# Edits to an antibody Fv against HypA

The target was the bacterial hydrogenase maturation factor HypA: MHEMSITRSIVETVEKEMDRAELTRLDKVRIRVGELTAVEPDVLRFCFETTIKGTRLEGAALDIEEVPLTGRCKDCGNSFRITAFESLCPKCKCTRIERTGGTELDIQSIEAY

The starting Fv, numbered sequentially along each chain, was: VH: EVQLVESGGGLIQPGGSLRLSCAASGFTLSDYDMSWVRQAPGKGLEWVSVIAGEFAKVYADSVKGRFTISRDNSKNTLYLQMSSLRAEDTAVYYCARGVDGALDYWGQGTMVTVSS VL: DIQMTQSPFTLSASVGDRVTITCRASQSISNKLNWYQQKPGKAPKLLIYAASKLQSGVPSRFSGSESGTDFTLTISSLQPEDFATYYCQQSYPRRSTFGQGTKVEIK

All structures and changes in binding described here came from prediction, not from measurement.

## VH A52→E and VL R95→F

The first mutant combined VH A52→E in CDR-H2 with VL R95→F in CDR-L3, and the modelled interface deteriorated relative to its parent, the starting Fv. VH A52 had only grazed HypA E17, whereas the glutamate lay against HypA A21, and the backbone of VH F55 lost its hydrogen bond to HypA E17. VL R95 had rested on HypA Y113, which the phenylalanine scarcely reached. Either edit could have been responsible, and neither was kept.

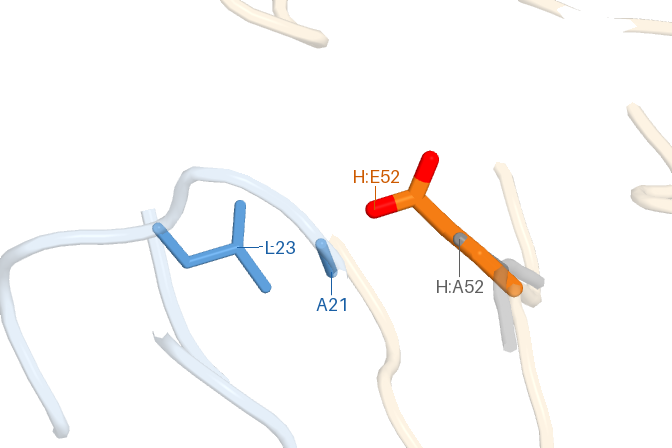
VH A52→E is shown with HypA A21 and L23, with the old side chain in gray, the new one in orange and target residues in blue. Each close-up shows one of several predicted models, with close polar atoms joined by dashes; the discussion ignores those that don't recur across predictions.

## VH G53→N

VH G53→N, in CDR-H2, brought a large predicted loss. The glycine had made only glancing contact with HypA E17. The mutant could not be placed reliably on the target, so there were no new contacts to explain the result. Glycine fits tight spaces and unusual backbone angles, and the loop may have benefited from either property. The parent was retained.

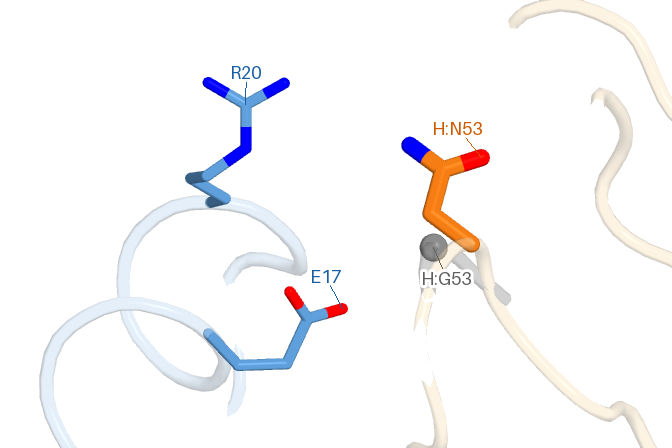
VH G53→N is shown with HypA E17 and R20.

## VH A52→E

With VH A52→E alone, predicted affinity fell. The glutamate again met HypA A21, and the hydrogen bond from the VH F55 backbone to HypA E17 again disappeared. VH E54 no longer sat close to the like charge of HypA E17, but any relief was insufficient. The edit was thus unfavorable without VL R95→F, perhaps because a carboxylate gives up water at a cost that the target's alanine cannot repay. It was discarded.

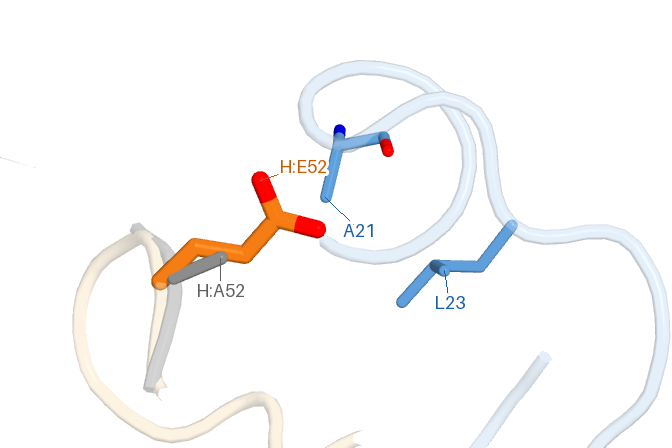
VH A52→E appears beside HypA A21 and L23.

## VH K57→R and VL P93→A

Pairing VH K57→R in CDR-H2 with VL P93→A in CDR-L3 gave a predicted gain. Like the lysine, the arginine lay against HypA S109 and made main-chain hydrogen bonds with the target's I110 and A112. VL P93 had brushed HypA E22, while the alanine had no lasting contact. Elsewhere, VH K64 and VL R95 came near the like charge of HypA R25. These contacts did not explain the gain, and neither edit could be credited alone. The mutant became the parent.

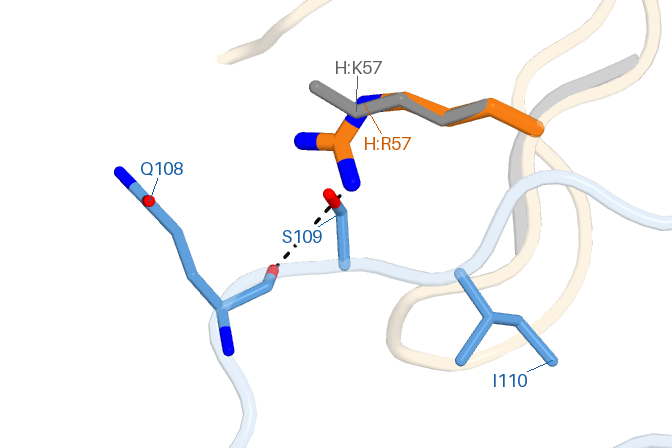
VH K57→R is drawn with HypA Q108, S109 and I110.

## VH A52→L, VH E54→P and VL R94→Q

The modelled interface improved when VH A52→L and VH E54→P in CDR-H2 were joined by VL R94→Q in CDR-L3. VH L52 reached HypA L23, a nonpolar contact that the alanine had lacked. VH E54 had hydrogen-bonded through its backbone to HypA E17 while holding a like charge nearby; the proline simply rested against that residue. VL Q94 preserved the arginine's hydrogen bond to the HypA A21 backbone and its contact with HypA L23.

Added hydrophobic contact and reduced repulsion plausibly outweighed what was lost, including the VH F55 backbone bond to HypA E17 and a contact between VH V58 and HypA L23. The individual contributions could not be separated, and all three edits were carried forward.

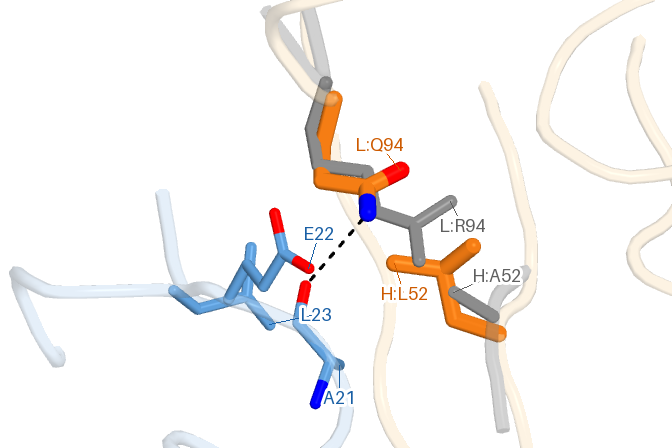
VL R94→Q and VH A52→L are shown with HypA A21, E22 and L23.

## VH F55→Y, VH A56→I and VL Q94→L

For the mutant carrying VH F55→Y, VH A56→I and VL Q94→L, predicted affinity fell steeply. In CDR-H2, F55 had bridged the target's helix, at T13 and E17, and its strand, at I107, S109 and I110. The tyrosine lost touch with HypA T13 and S109. VH I56 extended beyond the alanine's partner, HypA I110, to the target's E17 and L23, while VH P54 and L52 lost their contacts with those same residues, which suggested crowding. VL L94 stayed on HypA L23 but had no amide to bond with the HypA A21 backbone. Any of these changes might have contributed, and the parent stood.

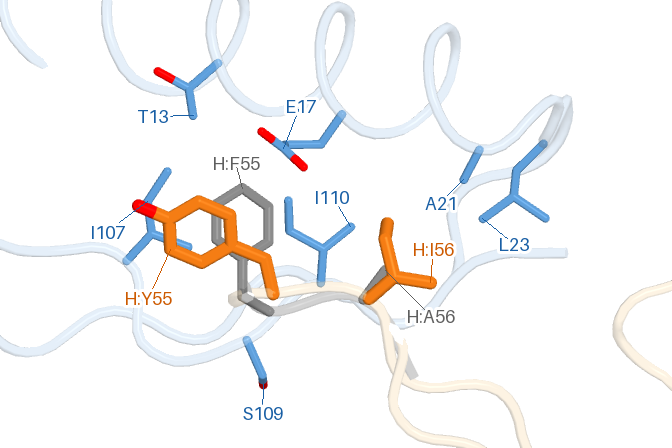
VH F55→Y and VH A56→I appear among HypA T13, E17, A21, L23, I107, S109 and I110.

## VH F55→I

VH F55→I left predicted affinity essentially unchanged. The isoleucine gave up the ring's contact with HypA T13 but kept those with the target's E17, I107, S109 and I110, along with the main-chain bond to I110. VH L52 gained a backbone hydrogen bond to HypA R20 and a contact with HypA A21. An aromatic ring therefore seemed dispensable when another hydrophobic group could occupy the site. With no advantage to the edit, the parent kept its phenylalanine.

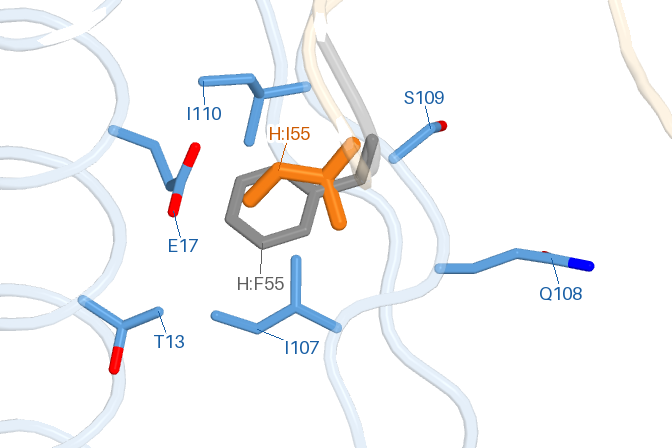
VH F55→I is shown with HypA T13, E17 and I107 through I110.

## VH R57→L

Predicted affinity rose with VH R57→L. The leucine preserved the arginine's contact with HypA S109 and its main-chain bonds with HypA I110 and A112, and it also settled against I110. Such bonds do not require a particular side chain, so the gain probably came from adding nonpolar contact beside an intact backbone pairing. This edit, whose effect was seen in isolation, passed into the parent.

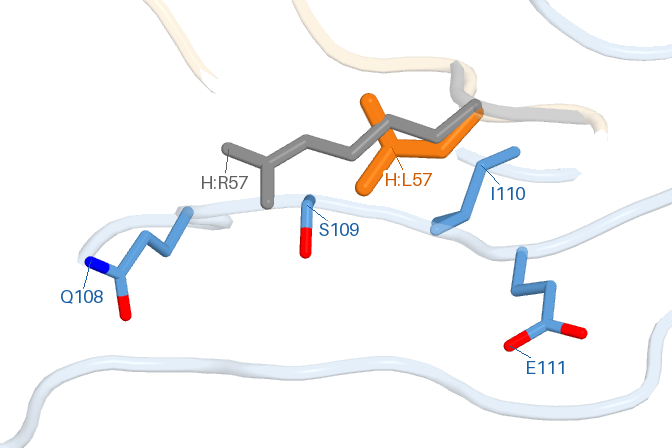
VH R57→L is drawn alongside HypA Q108, S109, I110 and E111.

## VH L29→I

After VH L29→I in CDR-H1, the modelled interface was about as good as before. Neither side chain made a persistent contact with HypA, and exchanging similar hydrophobic residues outside the interface presumably altered little that the target could sense. The edit was not adopted.

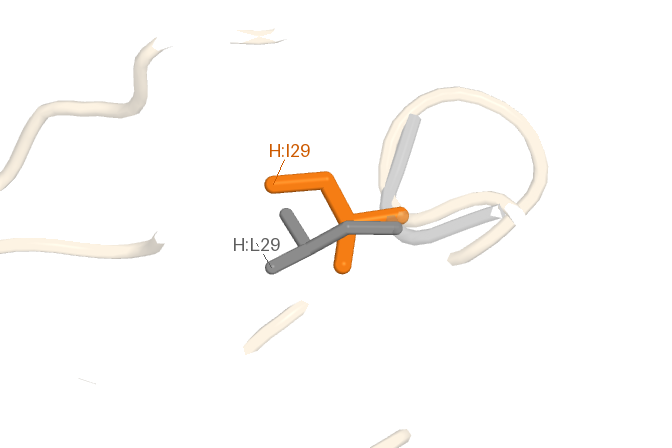
VH L29→I is shown with no target residue near enough to be drawn.

## VH L52→F and VH L57→F

Together, VH L52→F and VH L57→F caused a large predicted loss. In the parent, VH L52 had touched HypA L23, and VH L57 had lain along HypA S109 and I110. No dependable arrangement emerged for the mutant complex, leaving the fate of these contacts unknown. The rigid rings may have been too bulky at one or both sites, despite being hydrophobic. Both leucines stayed.

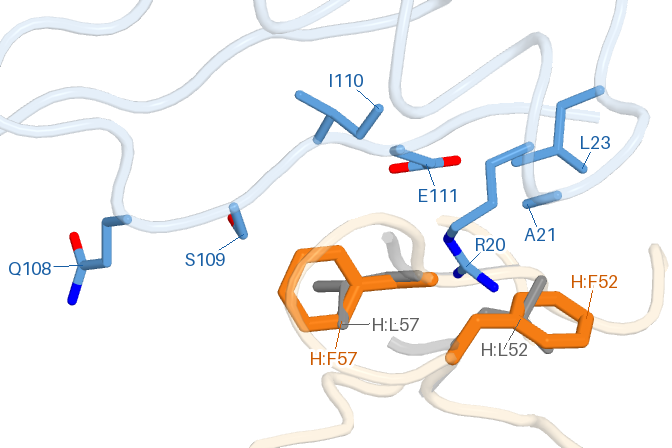
VH L52→F and VH L57→F are overlaid on the parent's pose, with HypA R20, A21, L23 and Q108 through E111.

## VH F55→K

VH F55→K made the modelled interface deteriorate sharply. The lysine kept the main-chain bond with HypA I110, touched the target's I107 and Q108, and hydrogen-bonded to the I107 backbone. However, it abandoned the phenylalanine's packing against HypA T13, E17, S109 and I110. VH L57 also lost its packing against HypA I110, as did VH K64 against HypA Y113. Neither the lysine's new bond nor one from the VH L52 backbone to HypA R20 compensated. Set beside the tolerated isoleucine, this suggested that the site between helix and strand needed a nonpolar occupant. The parent was unchanged.

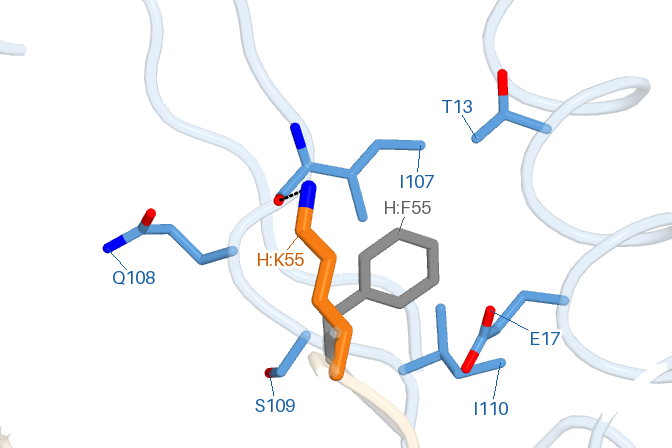
VH F55→K appears with HypA T13, E17 and I107 through I110.

## VH L57→F, VH V58→S and VL R95→M

Combining VH L57→F and VH V58→S in CDR-H2 with VL R95→M led to a large predicted loss. VH F57 maintained the main-chain bonds but lacked the leucine's packing against HypA I110. VH S58 and VL M95 both still touched HypA Y113; the serine added a hydrogen bond to the HypA A112 backbone, and the methionine removed a like charge near HypA R25. The VH Y59 backbone also bonded to HypA Y113, and VH K64 formed a salt bridge with HypA E111.

Much of this looked favorable, so the contacts explained the outcome poorly. The lost nonpolar contact at VH 57 was one possible cause. None of the edits was kept.

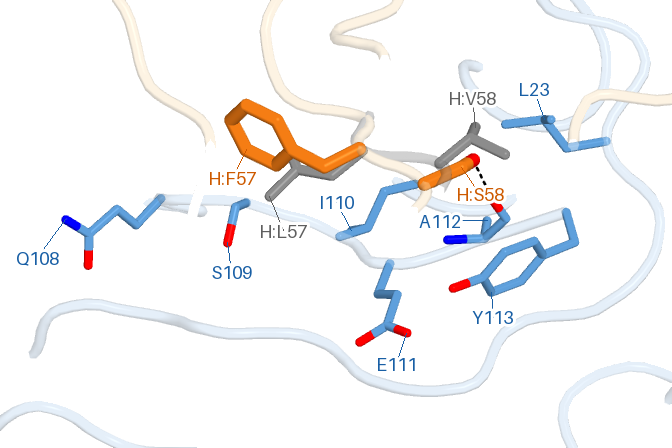
VH L57→F and VH V58→S are shown with HypA L23 and Q108 through Y113.

## VH L57→Y and VL R95→G

When VH L57→Y accompanied VL R95→G, predicted affinity fell far below the parent's. The tyrosine, like phenylalanine before it, held the backbone pairing and the contact with HypA S109 but did not nestle against HypA I110. The glycine removed the charge near HypA R25 at the price of the arginine's contact with HypA Y113. Packing was thus lost at both edited sites, and either might have driven the result. The mutant was set aside.

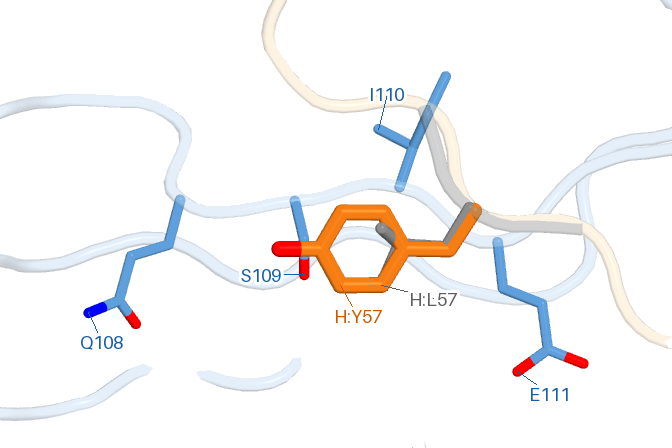
VH L57→Y is drawn with HypA Q108, S109, I110 and E111.

## VH G53→Y and VH F55→L

VH G53→Y with VH F55→L produced a predicted loss. Where the glycine had skimmed HypA E17 and R20, the tyrosine made a backbone hydrogen bond to R20. VH L55 retained the phenylalanine's contacts except for HypA T13. Isoleucine had shown the same pattern without penalty, which cast suspicion on the replacement of glycine, although the leucine was not tested alone. The parent remained in place.

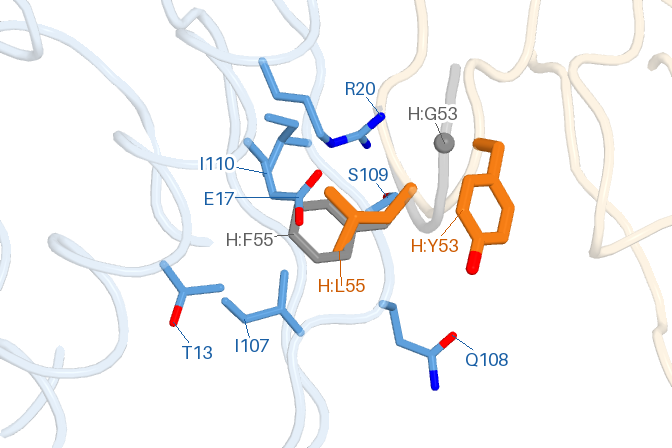
VH G53→Y and VH F55→L appear with HypA T13, E17, R20 and I107 through I110.

## VH G53→Y and VH L57→D

With VH G53→Y and VH L57→D, the modelled interface deteriorated severely. The mutant's position on HypA was too uncertain for contacts to be assigned. Aspartate would have put a negative charge where the leucine had met HypA I110, near the acidic HypA E111, possibly compounding any cost of replacing the glycine. Neither edit was retained.

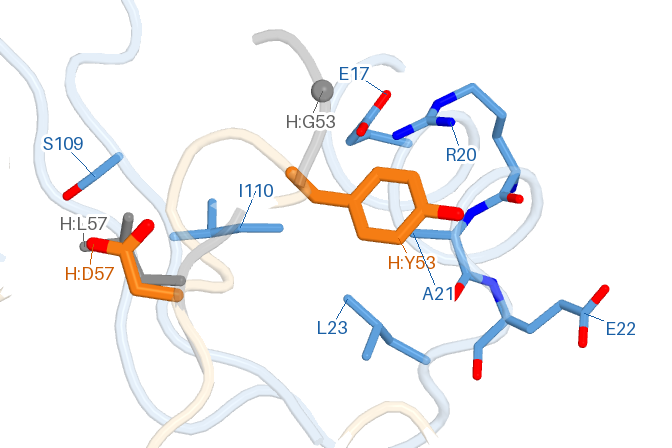
VH G53→Y and VH L57→D are superimposed on the parent's pose, with HypA E17, R20 through L23, S109 and I110.

## The resulting Fv

The best design was the parent established by VH R57→L, and it showed a large predicted gain over the starting Fv. Its net edits were VH A52→L, E54→P and K57→L, with VL P93→A and R94→Q, and its interface was modelled with confidence.

Its sequence was: VH: EVQLVESGGGLIQPGGSLRLSCAASGFTLSDYDMSWVRQAPGKGLEWVSVILGPFALVYADSVKGRFTISRDNSKNTLYLQMSSLRAEDTAVYYCARGVDGALDYWGQGTMVTVSS VL: DIQMTQSPFTLSASVGDRVTITCRASQSISNKLNWYQQKPGKAPKLLIYAASKLQSGVPSRFSGSESGTDFTLTISSLQPEDFATYYCQQSYAQRSTFGQGTKVEIK

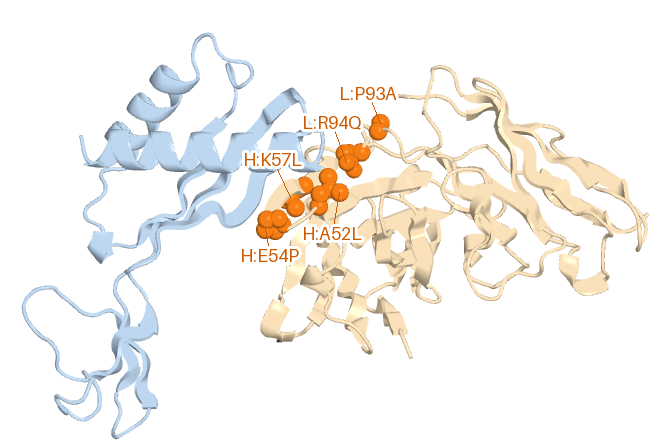
The whole final complex is shown with HypA in pale blue, the Fv in pale orange and the side chains that differ from the start as orange spheres.

## What the predictions favored against HypA

The predictions favored a CDR-H2 that paired its backbone, at VH 55 and 57, with HypA I110 and A112, and surrounded that pairing with nonpolar side chains. Phenylalanine or isoleucine suited VH 55, between the target's helix and strand, and leucine was the best residue tried at VH 57. Leucine at VH 52, against HypA L23, and proline at VH 54, against HypA E17, were favored as part of a group with VL Q94, whose polar side chain bonded to the HypA A21 backbone.

Around this core, the best design kept the small VH A56 on HypA I110, VH Y59 on HypA E111, and VH V58 and VL R95 on HypA Y113. The framework residue VH K64 supplied a salt bridge to HypA D27.

The clearest things to avoid, each a predicted loss on its own, were glutamate at VH 52, asparagine in place of VH G53 and lysine at VH 55. Aromatic rings at VH 52, 53 or 57, aspartate at VH 57, tyrosine at VH 55, extra bulk at VH 56, leucine at VL 94 and replacements of VL R95 appeared only in unfavorable combinations, so the evidence against each was weaker. Overall, predicted affinity benefited more from well-fitted nonpolar side chains around the backbone pairing than from additional hydrogen bonds or larger rings.